The target is the divalent-cation tolerance protein CutA from an unclassified Polynucleobacter.

Target sequence: MSKICLLITTFPSAEEAQVFGKLVVGNHLAACIQIQAPCTSIYQWEGVLETTQEYPVHIKTASSNKEALKKFIREHHSYEVPEIVCIDVDDVDTTYAEWVVNQTNKENKK

Starting antibody Fv, with heavy (HC) and light (LC) chains each numbered sequentially: VH: QVQLQESGPGLVKPSETLSLTCTVSGGRKYIPFSTWIRQPPGKGLEWIGYIFLDELKYYNPSLKSRVTISVDTSKSQFSLKLSSVTAADTAVYYCATFKYAAHDASGAFFVWGHGTTVTVSS VL: DIQMTQSPSSVSASVGDRVTITCRASQGISKYLAWYQQKPGKAPKLLIYAASRLESGVPSRFSGSGSGTDFTLTISSLQPEDFATYYCQQGYSSSLTFGQGTKVEIK

Folding the sequences together gives this model.
């Protein structure tokens, strides 16, 4: 049983990612947000091949928060169609998993 | 469909603070970039500034020292305060939503309020 | 600030004419340019974003092109309802700017 999941999204700037991350962690929707080094994104959109720079964001949260976090991203993200990819964590250190779950526990909001 | 409506006093005295509110309805609860734009009589559009998630603020450098944009999510509203106004601040004021299209950083103002006229006069 | 310069300031054209409006950025802005139409007494309306992508509900006679510093808005066959002022706007920097506008007059 997965206790935690990894959610991946991207932002066009580190500043937007940081503001978003503070809001997610501050609302106990995730334990940790890790803003990655910028990457090059290559894709087709409406028949045009695009090349852009983005900042991947890795978010660790309890599996029970997965749907709430996805909804929060859809509602607060600057992109109209943001990347929202969720990976169930198959194997995780027990102490780390407990920390993640505790950071997203409803009782911690007091 | 998201709808925006400006409200506030139409007349403001010189040196006072212009204060406007934009009410958001008919769509999602949060606007990614809550934006104000103005247009002086017979002139072009001037971006005033926007705010992202109550925190990340960008203001037009020519107005930055006098502008505050804030969000009240509980009321589905965001506001503009422009201090120390003069006759030069007489304009139609629009609220608008700026957002990126799809999943790239190509953005535009997709939805505009109706606009409200503010006159600065004694 | 990135300055956006539109040309011409105004144009007078007949119904059916092809109208081209240009917008030049003071520095490269990639494809991050939008075009708006504004009729007297009304709020602006988005026509084109990402330099060339037509907003939903906008007639196909409108088209946009360009990248970098030089952009165009084209109306392939001018209609009476296209009488308006047109603005370009860059979304490249955090300090957004509009062009000064181009007034299109029918006839």

Nothing here is measured: all structures and effects on binding are computed predictions.

The first variant combines HC A102F and H103K in CDR-H3. HC A102 rests against target W45 and makes backbone hydrogen bonds with E80 and V81, while HC H103 lies against target Y43 and W45. In the model, the swaps render the binder stickier toward the target.

HC F102 now contacts target Y43, W45 and V81, and HC K103 forms salt bridges with target E54 and E83. A larger ring on a hydrophobic patch and a positive charge beside carboxylates are both plausible gains, though their shares cannot be separated. This variant becomes the parent sequence, the best so far, on which further swaps are made and judged.

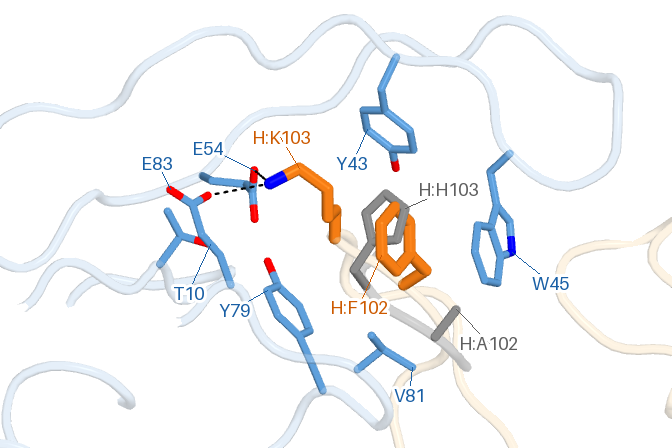
HC A102F and H103K near target Y43, W45, E54, V81 and E83, with old side chains gray, new ones orange and target residues blue. These views use one predicted model apiece and draw its polar contacts as dashes; the description keeps to bonds found in a majority of the models.

Next come HC F52Y and LC R53D. HC F52, in CDR-H2, sits against target E16, V19 and S78. LC R53, in CDR-L2, pairs with target E46 and E50 and hydrogen-bonds to the W45 backbone. With these swaps, the binder is predicted to grip the target worse.

No reliable pose emerges. An aspartate facing glutamates would probably be repelled, and the added hydroxyl may also fit poorly. Neither swap is kept.

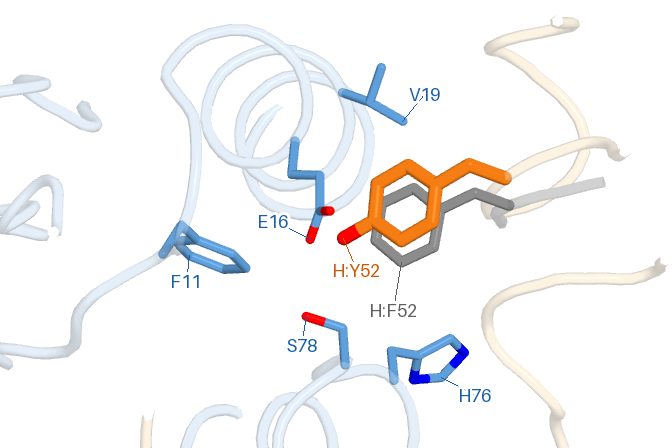
HC F52Y beside target E16, V19, H76 and S78.

HC Y100V is then paired with LC R53I, again replacing the arginine at target E46 and E50. HC Y100, in CDR-H3, touches target P12, S78 and Y79 and hydrogen-bonds to E16. The variant behaves in the prediction as a compromised binder and is dropped.

Its placement is uncertain. Isoleucine cannot form salt bridges and valine lacks the reach of tyrosine, so either could be responsible.

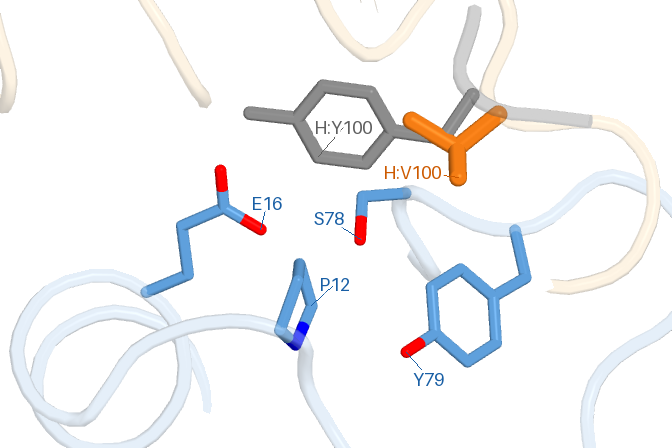
HC Y100V among target P12, E16, S78 and Y79.

The same positions receive HC Y100F and LC R53K, joined by LC Y49D at a framework residue that grazes target E46. Benchmarked against the parent sequence, this variant ranks far lower for predicted binding.

There is no trustworthy structure to explain why. The aspartate may repel target E46, and even the conservative swaps remove hydrogen-bonding groups, the tyrosine hydroxyl and the arginine guanidinium. The parent sequence stands.

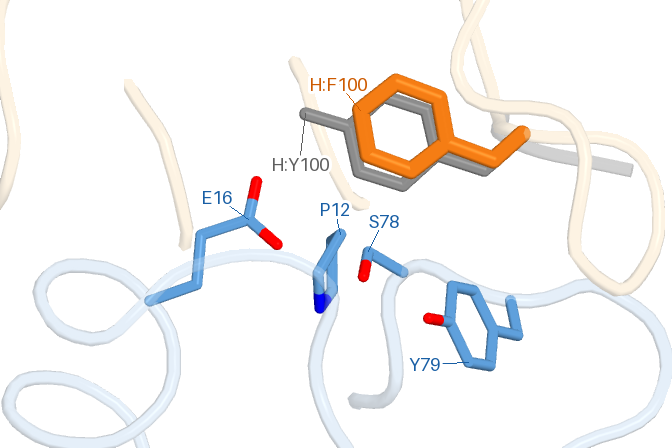
HC Y100F with target P12, E16, S78 and Y79.

Now consider HC F33Y with HC F110L. HC F33, in CDR-H1, leans on target S78, whereas HC F110, in CDR-H3, has no lasting target contact. With these swaps, the modelled interaction is reinforced.

HC Y33 lies against target E16 and hydrogen-bonds to it, and HC R28 gains bonds to the target backbone at H77, Y79 and E80. A hydroxyl donating to a carboxylate is a likely benefit, although HC L110, still without steady contact, could act indirectly. Both swaps enter the parent sequence.

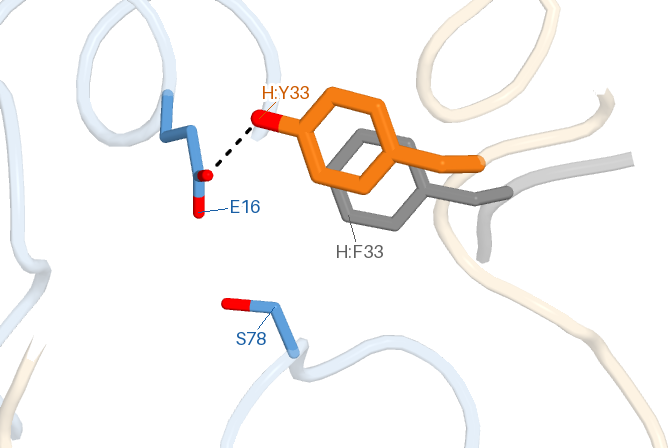
HC F33Y beside target E16 and S78.

The next variant carries HC D104N and LC K31R. HC D104, in CDR-H3, rests on target T52, and LC K31, in CDR-L1, forms a salt bridge with target E50. Applied together, the swaps yield a looser predicted binder and are discarded.

LC R31 keeps the salt bridge, but HC N104 only brushes target T52, and HC F102 loses a backbone hydrogen bond to target Y43. A small rearrangement of CDR-H3 may be the cost.

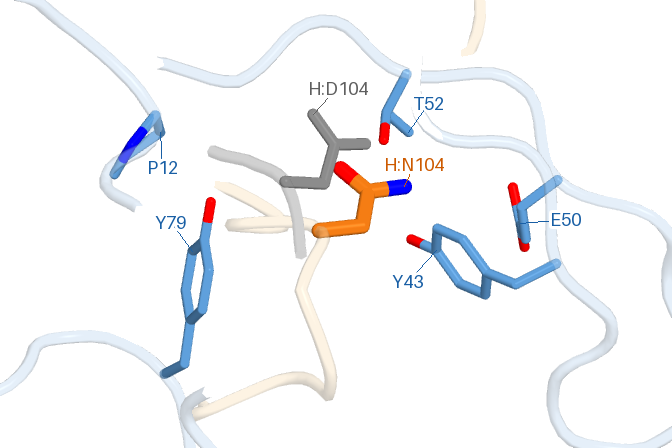
HC D104N near target Y43, E50, T52 and Y79.

HC R28P, Y30I and A101Y arrive together. In CDR-H1, HC R28 bonds to the target backbone at R74, H77, Y79 and E80, and HC Y30 touches target E75 and H76. HC A101 pairs backbone to backbone with target E80. The swaps render the modelled binder less sticky, so the parent sequence stays.

HC I30 still reaches target H76, but HC P28 has no stable contact and HC Y101 merely skims the surface. Lost hydrogen bonds probably matter, since proline has no donor to replace those of arginine.

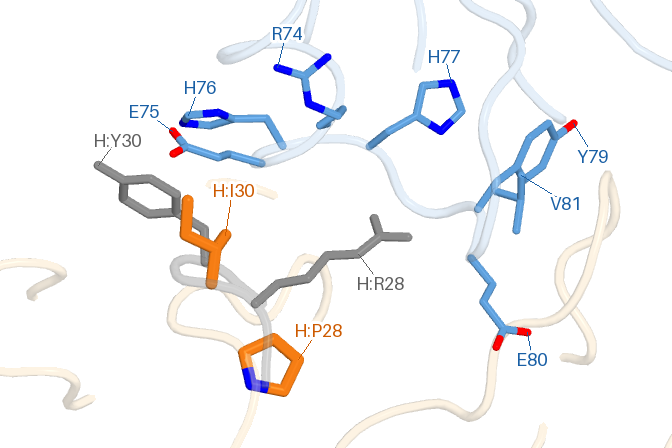
HC R28P and Y30I near target R74, E75, H76, H77, Y79 and E80.

In CDR-H2, HC L53R and L56I replace leucines that contact target L23 and H76, and target E15 and V19, respectively. With them, the binder is expected to grip worse, and neither is retained.

HC I56 keeps the same partners. HC R53 bonds to the target H76 backbone and touches V19 but leaves L23, while HC R28 loses backbone bonds. A charged group may be a poor match for this largely hydrophobic helix face.

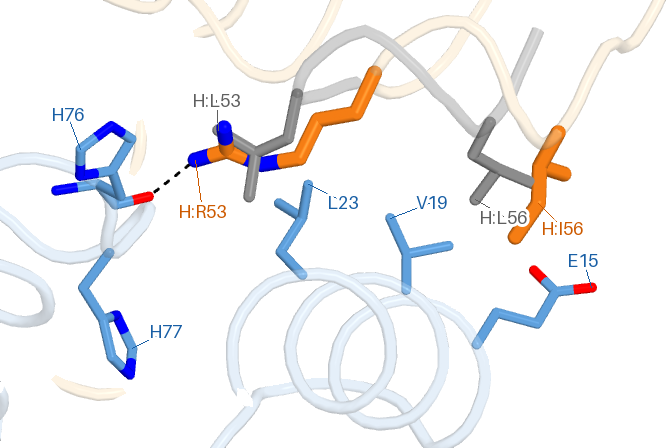
HC L53R and L56I against target E15, V19, L23 and H76.

Another variant combines HC Y30S, L53P and L56I, whose original side chains together cover target E15, V19, L23, E75 and H76. It behaves as a severely compromised binder in the prediction and is set aside.

The complex cannot be modelled with confidence. Serine and proline offer less packing surface, and proline may distort CDR-H2, but these remain inferences.

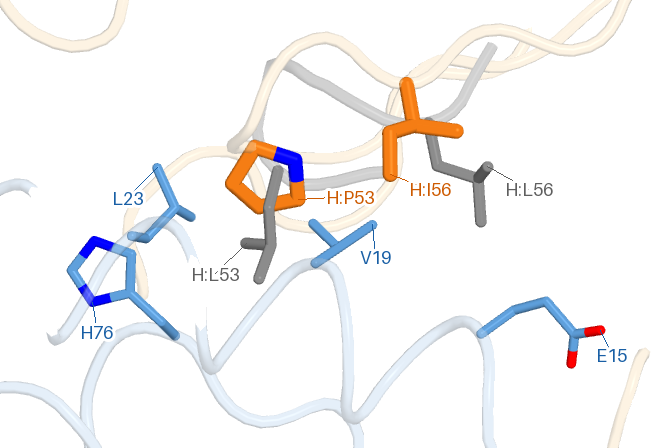
HC L53P and L56I, laid onto the earlier design's pose, with target E15, V19, L23 and H76.

HC D54T, E55T and Y100K follow. In CDR-H2, HC D54 has no persistent contact and HC E55 lies on target V19 and L23. HC Y100 at this stage rests on target S78, Y79 and E80. Against the parent sequence, the variant ranks higher for predicted binding.

The new residues touch little: HC K100 contacts target Y79, HC T55 grazes target V19, and HC T54 stays unengaged. However, HC L53 gains packing on target V19 and F20. Removing acids and adding a lysine may also suit this glutamate-rich surface. All three swaps join the parent sequence.

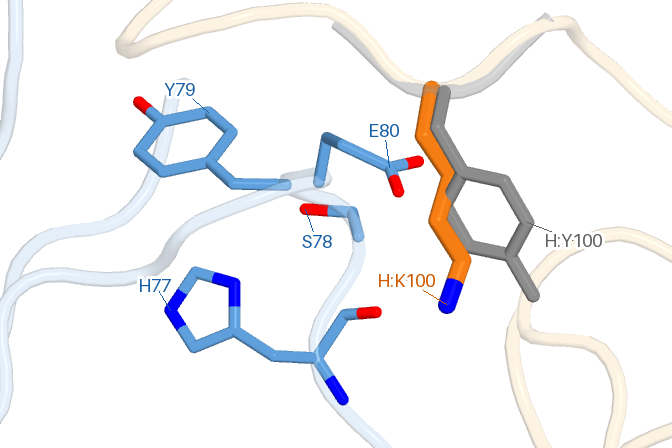
HC Y100K beside target H77, S78, Y79 and E80.

The reversal HC K100Y is now coupled with LC R53S. The lysine lies on target Y79, and the arginine still engages target W45, E46 and E50. Due to these swaps, the computed interaction is badly undermined.

HC Y100 touches target S78 and E80, while LC S53 holds on to nothing. Each swap removes a positive charge, which probably matters against so acidic a site. Neither is carried forward.

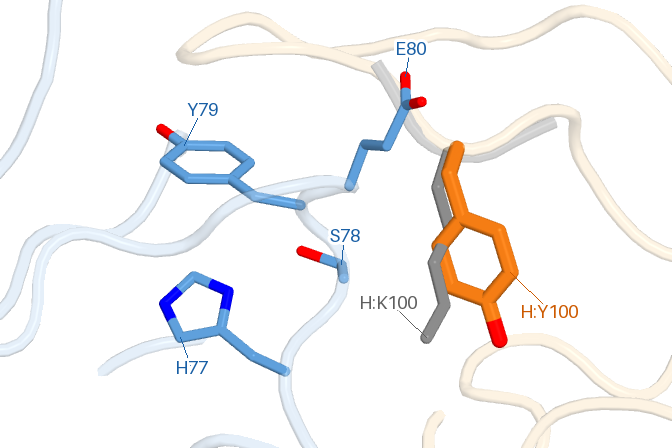
HC K100Y with target H77, S78, Y79 and E80.

LC R53S is next combined with LC K31R, changing both light-chain partners of target E50. Applied to the parent sequence, the pair yields a looser predicted binder and is not adopted.

LC R31 bridges to target E46 and E50 and touches V48, and LC S53 hydrogen-bonds to target E46. The milder loss than in the previous variant could reflect compensation by LC R31, retention of HC K100, or both.

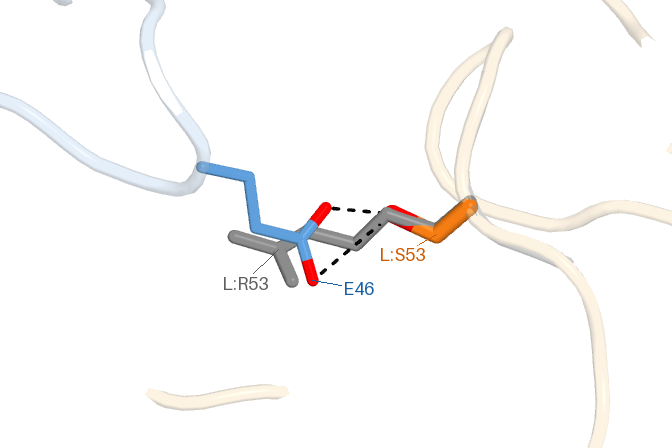
LC R53S near target E46, with the old binder laid onto the new pose.

Take next HC Y33Q, HC Y58L and LC R53L. HC Y33 contacts target E16 and S78, HC Y58 in CDR-H2 brushes target E15, and LC R53 pairs with target E46 and E50. In the model, the swaps leave the binder less sticky.

HC Q33 preserves the hydrogen bond to target E16 but not the ring's packing, and neither leucine finds a steady partner. Lost packing and lost salt bridges are both plausible causes. The parent sequence is unchanged.

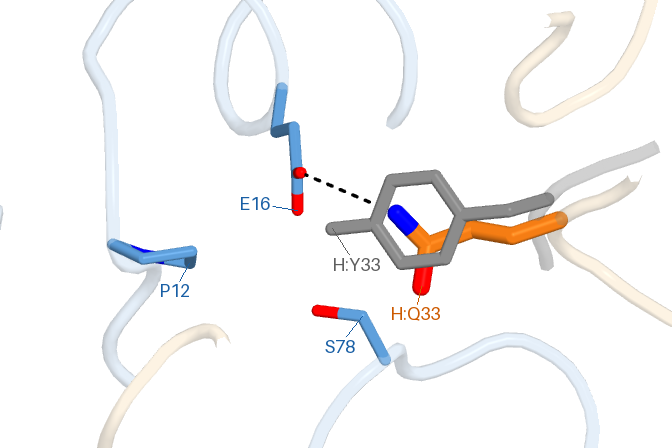
HC Y33Q among target P12, E16 and S78.

HC P32G, F52N and F102S alter all three heavy-chain CDRs. HC P32 lightly touches target H76, H77 and S78; HC F52 covers target E16, V19 and S78; and HC F102 covers target Y43, W45 and V81. With these swaps, the binder is predicted to grip far worse, and they are rejected.

No dependable pose is available. Small polar residues probably cannot replace the aromatic packing, and glycine may loosen CDR-H1.

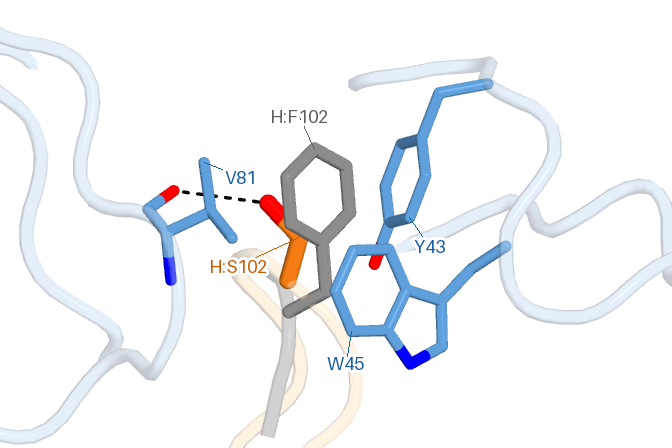
HC F102S beside target Y43, W45 and V81.

HC P32N and LC R53W replace the proline near target H76 and the arginine at target E46 and E50. This variant behaves, by prediction, as a binder about equivalent to the parent sequence, which stays in place.

HC N32 bonds to the target E75 backbone and rests on H76. LC W53 lies against target W45, E46 and V48. Broad packing may substitute for the salt bridges, or a gain from one swap may hide a loss from the other.

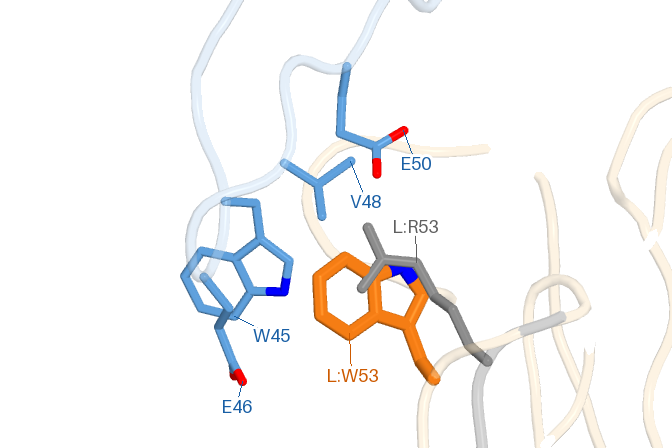
LC R53W with target W45, E46, V48 and E50.

HC P32K is paired with LC Y49W. The old residues make only glancing contact, with target H76 through S78 and with target E46, respectively. Compared with the parent sequence, the variant ranks far lower for predicted binding and is dropped.

HC K32 makes much the same contacts as the asparagine did, and LC W49 has no stable partner. Elsewhere, HC R28 and LC R53 lose their bonds to the target backbone at R74 and W45, and HC L53 leaves target F20. Disturbed neighbours may contribute, but the contacts do not fully explain so large a drop.

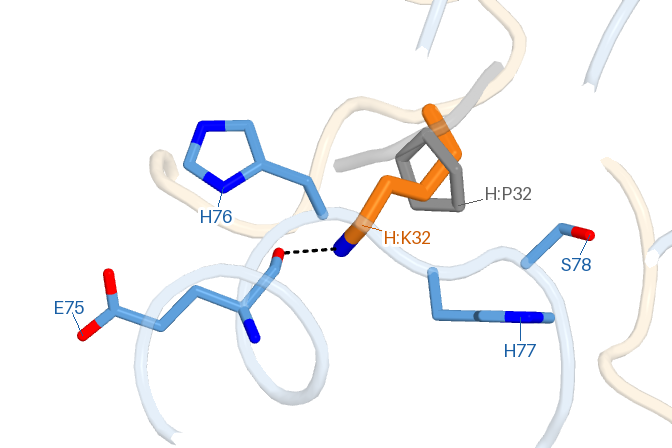
HC P32K near target E75, H76, H77 and S78.

The best design overall carries HC F33Y, D54T, E55T, Y100K, A102F and H103K, with the light chain unchanged. Its predicted binding is far better than that of the starting design, and its interface is modelled with moderate confidence.

Final sequence: VH: QVQLQESGPGLVKPSETLSLTCTVSGGRKYIPYSTWIRQPPGKGLEWIGYIFLTTLKYYNPSLKSRVTISVDTSKSQFSLKLSSVTAADTAVYYCATFKKAFKDASGAFLVWGHGTTVTVSS VL: DIQMTQSPSSVSASVGDRVTITCRASQGISKYLAWYQQKPGKAPKLLIYAASRLESGVPSRFSGSGSGTDFTLTISSLQPEDFATYYCQQGYSSSLTFGQGTKVEIK

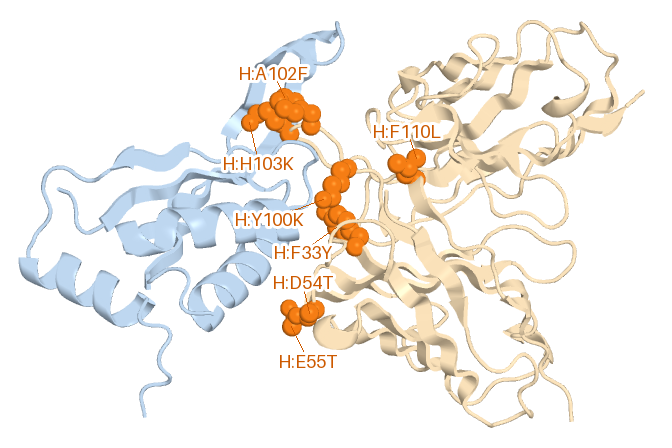
The whole final complex, with the target pale blue, the binder pale orange and side chains that differ from the start as orange spheres.

Against CutA, the predictions favor positive charge facing the glutamates: HC K103 at target E54 and E83, LC K31 at target E50, and LC R53 at target E46 and E50. Lysine at HC 100 and neutral residues at HC 54 and 55 fit the same trend. They also favor hydrophobic packing, with HC F102 on target Y43, W45 and V81, and HC F52, L53 and L56 along the target helix around V19. HC Y33 offers target E16 both a ring and a hydrogen bond, while HC R28 and A101 engage the target backbone.

Because swaps always come in groups, these preferences are inferred. The predictions argue against shrinking the aromatic contacts, placing proline at HC 28 or 53, adding acids near target E46, and replacing LC R53, where only the tryptophan-containing variant holds level. Nor is positive charge favored everywhere: variants with HC R53 or K32 lose ground, so it appears best placed where it can meet a carboxylate without disturbing the surrounding packing.